# Fitting a minibinder to Immunity protein 22

The surface covered by the binder on Immunity protein 22, from Paenibacillus albidus, combined a largely hydrophobic helical face, strands bearing tyrosines, and acidic loops around an exposed tryptophan.

Target sequence: MKHAVAIWTGDCESAEALDEYTNGTYDEEGEYVRSDFMKDTGIEWLDMDFMEIHYIQDEQGLKELLEYLRHDYSQDEAFRNQLPPEMDQALAAGNAVILLYGNDSLYGPVNEFLLRSTDADFSGEAAAFTIQTLVRYETPEK

Starting binder, 88 residues: NNLKEIIDSMSDEEKKELKRELLEELMEEVEKVINEYKDTNPELAEELEEIYFPIEVMLNKPDFDMYDIIEFRKWMKKQFEKVIEKYQ

All structures and outcomes described here were computed, not measured.

Binder helix 3 lay against target Y107, P109, V110 and F113, while helix 4 ran from target Y26 past W45 to F113. The binder's amino terminus met the target loop at E29. Each trial edited the incumbent, the best design so far, and was compared with it.

## Helix 1 and the E29 loop

Trial 1 made K4P/K74P. Binder K4, in helix 1, touched target E28 and E29 and shared a backbone hydrogen bond with E29; K74, in helix 4, only grazed target E31. The variant ranked far lower, and no reliable bound arrangement emerged. Proline lacks an amide hydrogen and can disrupt helices, so either edit may have been responsible.

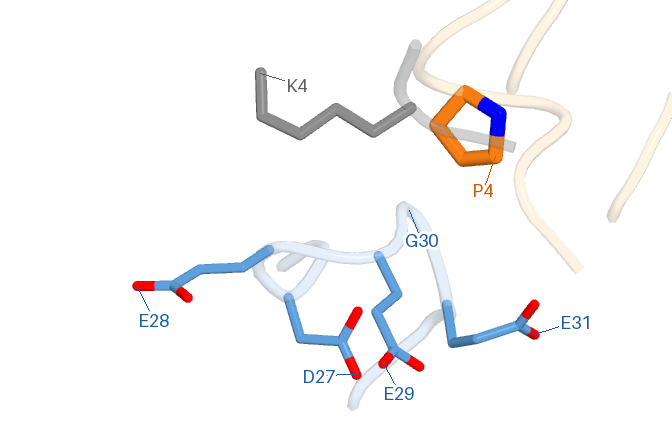
K4P overlaid on the earlier pose near target D27 to E31, with the old side chain gray, the new one orange and target residues blue. Here and below, any dashes link polar atoms that lie close in one sampled model; the description keeps to bonds found in a majority of the models.

Trial 2 combined K4Q, at the same lysine, with F53Y in helix 3, where phenylalanine rested on target P109. Predicted binding was essentially unchanged. Y53 still met P109, but Q4 merely brushed target D27 to G30, and binder N2 left E29. These loop contacts seemed to contribute little, unless the edits offset each other.

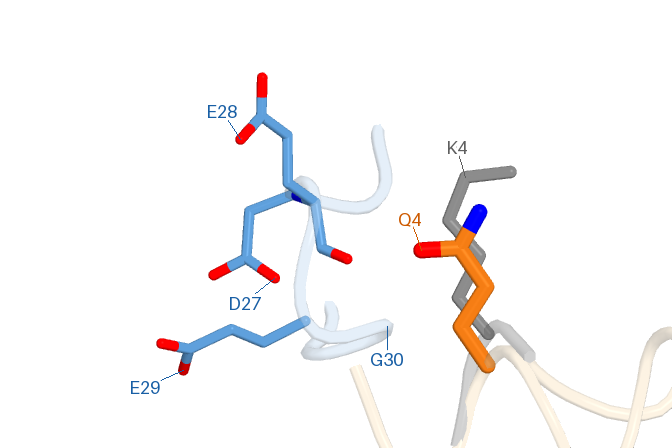
K4Q beside target D27, E28, E29 and G30.

## Charged side chains at the interface

In trial 3, E71K reversed the charge of a helix 4 residue lying against target Y32 and W45. Predicted binding was sharply reduced, and the binder could not be placed with confidence. Glutamate had formed no salt bridge to the target, so its contacts did not readily explain the loss.

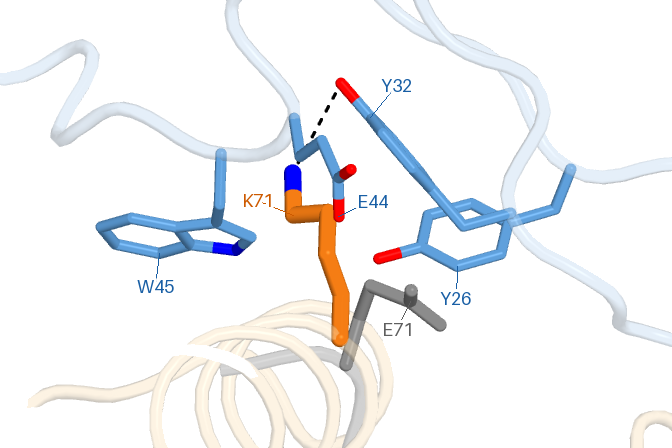
E71K among target Y26, Y32, E44 and W45.

Trial 4 tested K61M in the loop after helix 3, where lysine formed salt bridges with target D47 and D49. The variant ranked much lower, with its docking left uncertain. Methionine has similar reach but no charge, suggesting that this acidic pair needed a positive partner.

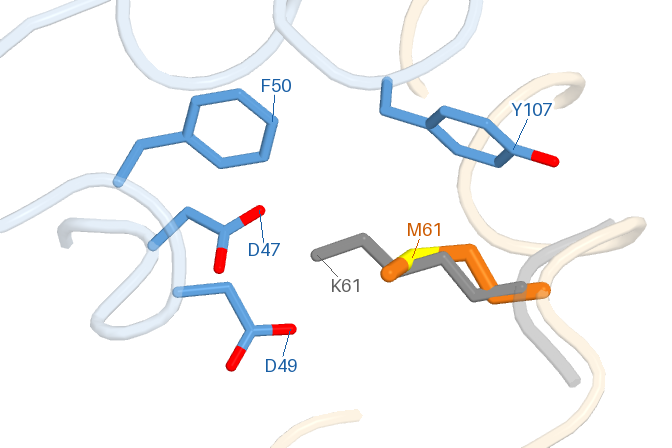
K61M overlaid on the earlier pose near target D47, D49, F50 and Y107.

## Helix 4 and the amino terminus

Trial 5 introduced Y67I in helix 4. The tyrosine had touched target Y26 and G30, with a backbone hydrogen bond to Y26. The modelled interaction got stronger, and this variant became the incumbent. I67 sat against Y26 and Y32, binder D68 gained a backbone hydrogen bond to target W45, and binder K4 moved from target E28 and E29 to Y26. A compact branched side chain probably suited the two aromatic rings better.

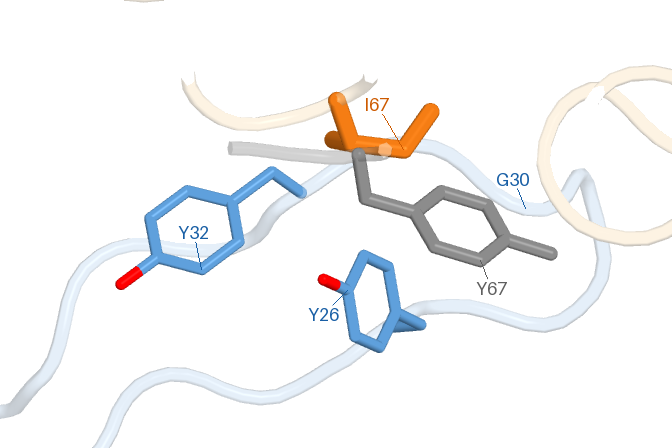
Y67I with target Y26, G30 and Y32.

Trial 6, N1G, trimmed the binder's first residue, which had no lasting contact with the target. The ranking held about level. Glycine likewise stayed clear of the interface.

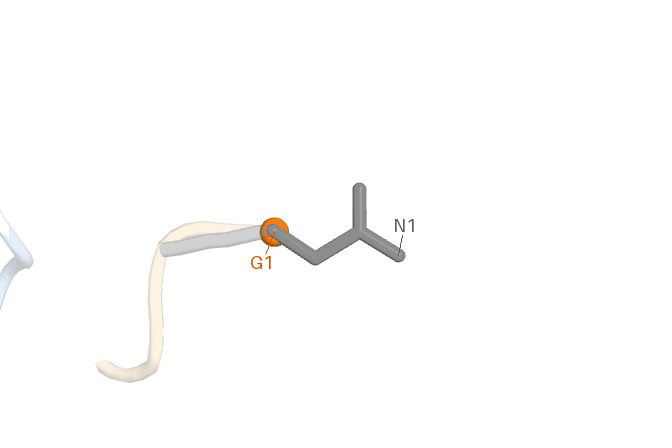
N1G, with no target residue close enough to draw.

Next door, trial 7 made N2Y, replacing a loop asparagine that touched target E29 and G30. This design was predicted to bind more weakly. Y2 held no consistent contact, perhaps because its ring was too bulky to settle against the turn.

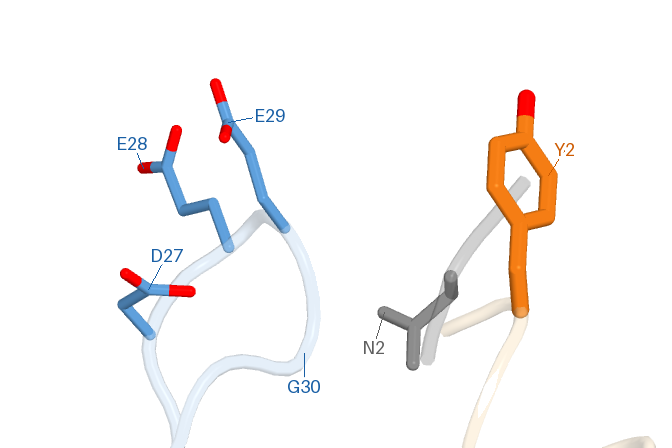
N2Y near target D27, E28, E29 and G30.

Trial 8 paired I7V with D68S. Binder I7, in helix 1, had no persistent target contact; D68, in helix 4, now leaned on target W45 and hydrogen-bonded to it. Predicted binding improved, and both edits were carried forward. S68 kept the hydrogen bonding with less packing, while V7 remained off the interface. Removing a negative charge near an acidic surface may have helped, but neither edit was tested alone.

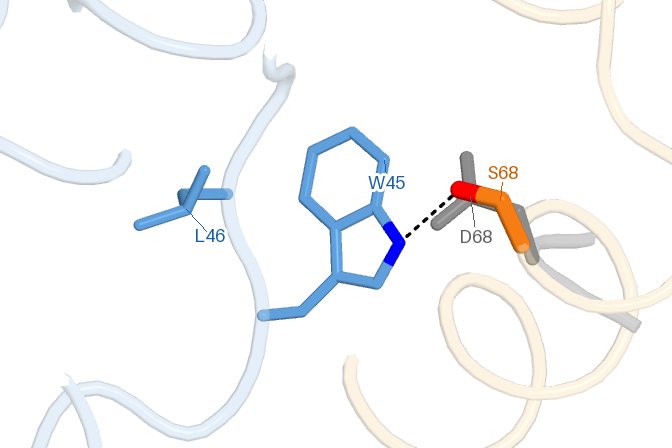
D68S beside target W45 and L46.

Trial 9 repeated N1G on the new incumbent, whose first residue was still free of the target. Again predicted binding hardly moved, and G1 found no partner.

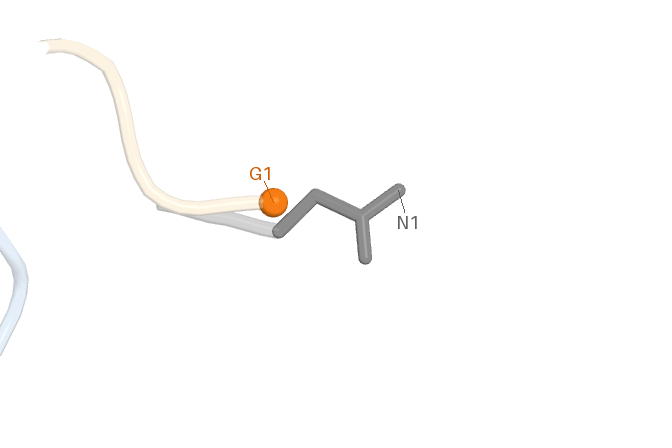
N1G, with no target residue within drawing range.

In trial 10, I67L replaced the isoleucine touching target Y26 and Y32 with its isomer. The modelled interaction weakened. L67 reached only Y26, and binder K4 lost its packing against target G30. Since both side chains are hydrophobic and equal in size, the position of the branch probably mattered.

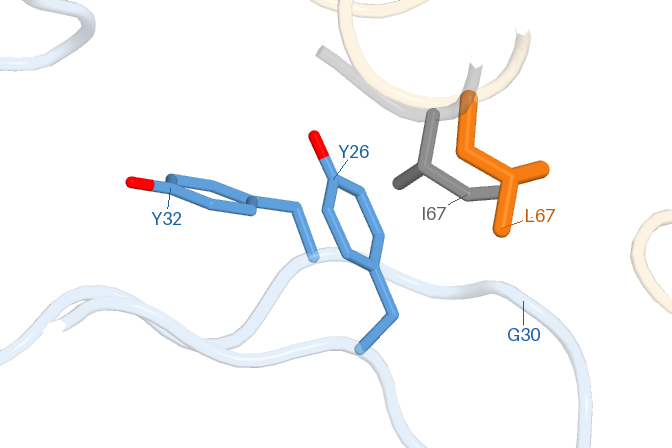
I67L with target Y26, G30 and Y32.

## Helix 3 and the target's helical face

Trial 11 made P54L within helix 3, where proline by now touched only target F113. The variant was predicted to bind more tightly and took over as incumbent. L54 spanned target P109, V110 and F113. Binder E50 replaced I51 against F113, and binder W75 gained contact with V110. Leucine probably filled this hydrophobic patch more completely, and may also have steadied the helix.

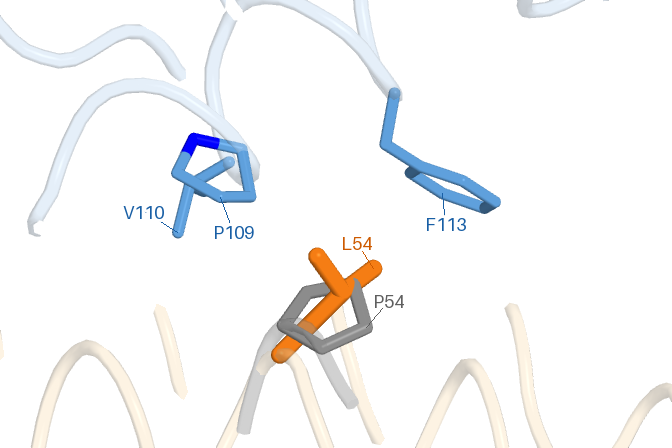
P54L facing target P109, V110 and F113.

One turn along, trial 12 tried V57L, enlarging a valine nestled against target Y107, P109 and V110. Predicted binding was reduced. L57 retained only P109, suggesting that the longer side chain could not occupy the same niche.

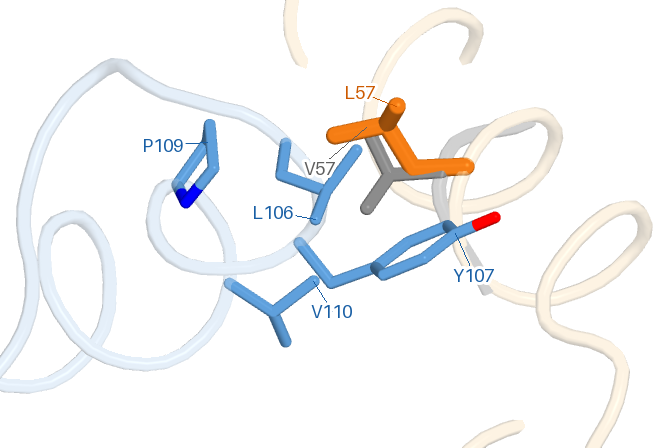
V57L among target L106, Y107, P109 and V110.

Trial 13 joined L54V, at the leucine covering target P109, V110 and F113, with I67P, at the isoleucine against target Y26 and Y32. It ranked lower. V54 lost P109, P67 lost Y32, and the binder's amino terminus loosened. New contacts, including a hydrogen bond from binder D65 to target Y26, evidently did not compensate. Either edit could have caused the decline.

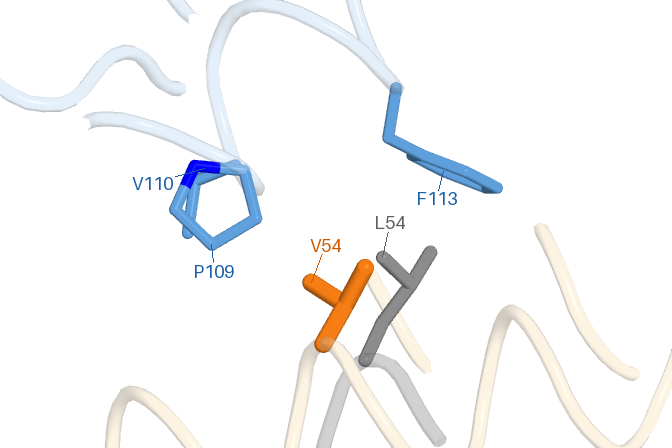
L54V facing target P109, V110 and F113.

## Around the ends of the helices

Trial 14 placed I84L late in helix 4, at a residue without a regular target partner. The modelled interaction stayed much the same. L84 also lay off the interface, and binder N2 slipped from target G30 at no apparent cost.

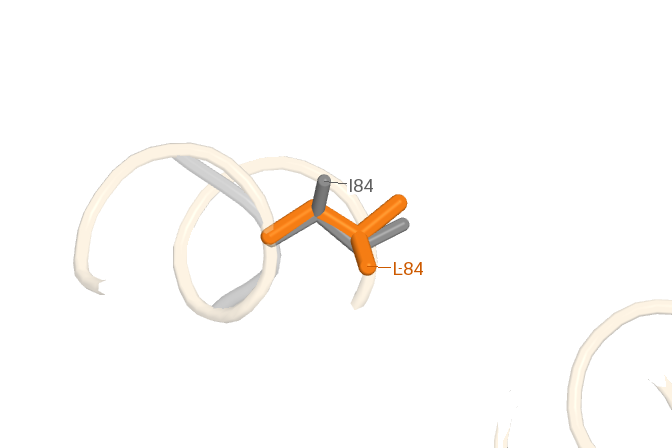
I84L, with no target residue near enough to show.

Trial 15 made M58L/N60V toward the end of helix 3. Binder M58 touched target W45 and V110, and N60 made a backbone hydrogen bond to target Y107. Predicted binding was about equal to the incumbent's. L58 kept only W45, and V60 just skimmed Y107. Elsewhere, binder L3 gained a backbone hydrogen bond with target E29, while binder E71 approached the like-charged target E31. Gains and losses may have balanced.

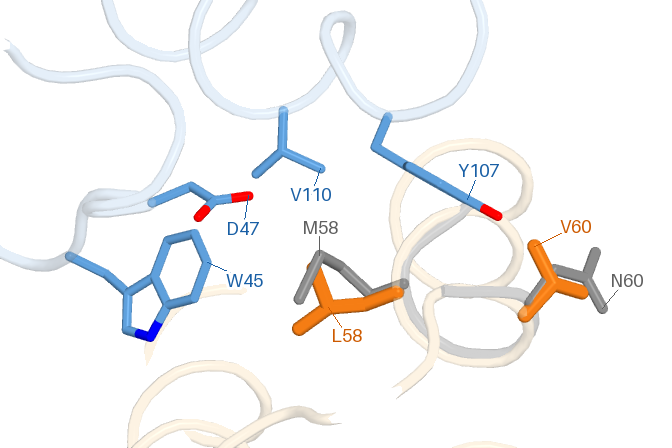
M58L/N60V near target W45, D47, Y107 and V110.

Trial 16 changed the methionine against target W45 and V110 on its own, with M58Q. The ranking was similar. Q58 preserved both contacts and added a hydrogen bond to target D47, whose benefit may have been spent on stripping water from the amide.

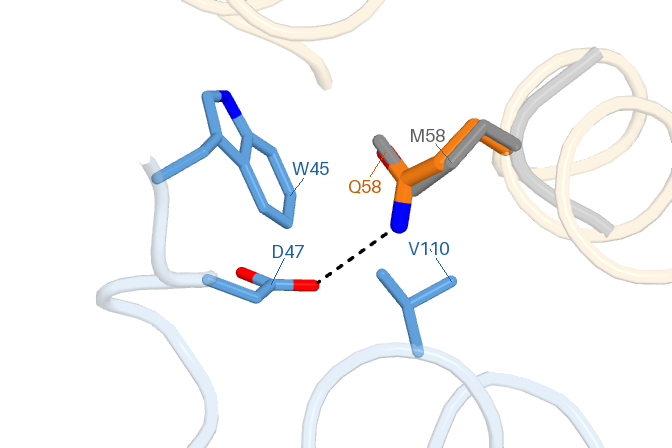
M58Q with target W45, D47 and V110.

Trial 17 introduced L3R in helix 1, where leucine only brushed target E29, G30 and E31. Predicted binding showed no clear change. R3 formed a salt bridge with E31 and a backbone hydrogen bond with E29, while binder N2 left G30. An ion pair at the edge of an interface often adds little, which may have applied here.

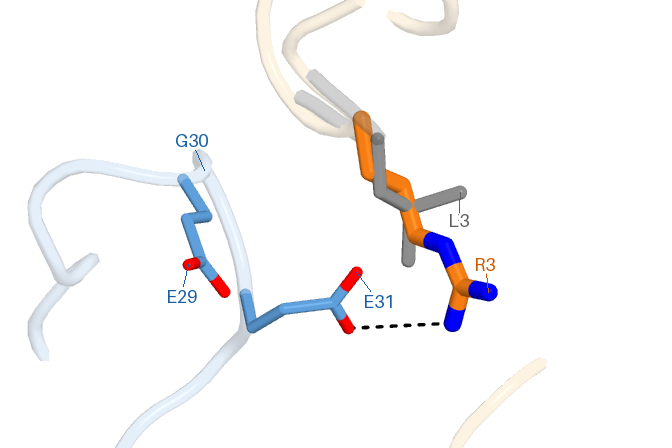
L3R beside target E29, G30 and E31.

## What the target wants

The best design was the incumbent from trial 11, carrying I7V, P54L, Y67I and D68S. It ranked far higher than the start, with a confidently predicted interface.

Final sequence: NNLKEIVDSMSDEEKKELKRELLEELMEEVEKVINEYKDTNPELAEELEEIYFLIEVMLNKPDFDMISIIEFRKWMKKQFEKVIEKYQ

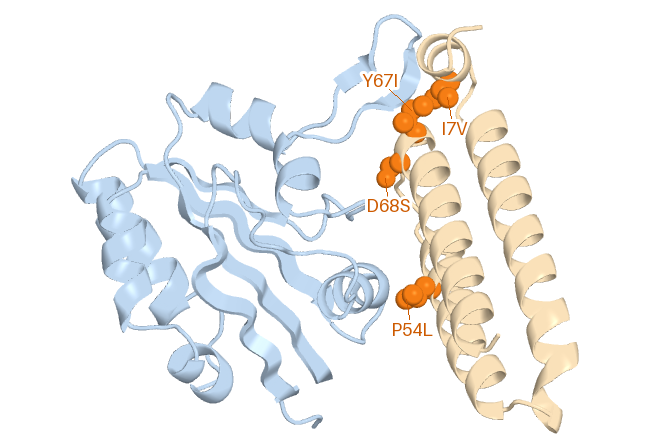
The final complex, with the target pale blue, the binder pale orange and side chains differing from the start as orange spheres.

The predictions favored closely fitted hydrophobic side chains on the binder: leucine at 54 across target P109, V110 and F113, valine at 57 beside Y107, and isoleucine at 67 against Y26 and Y32. Binder F72 and W75 completed this core around target W45 and V110, although neither was varied.

Among polar positions, the predictions favored lysine at 61 for target D47 and D49, glutamate over lysine at 71, and asparagine over tyrosine at 2. Serine at 68 hydrogen-bonded to W45, but its benefit was seen only together with I7V. Edits at 1, 3, 58 and 84 made little difference, even when they added polar contacts.

The changes to avoid, by these predictions, were removing the charge at 61, reversing it at 71, putting leucine at 57 or 67, and adding bulk at 2. New helical prolines also warranted caution, though they appeared only in paired edits.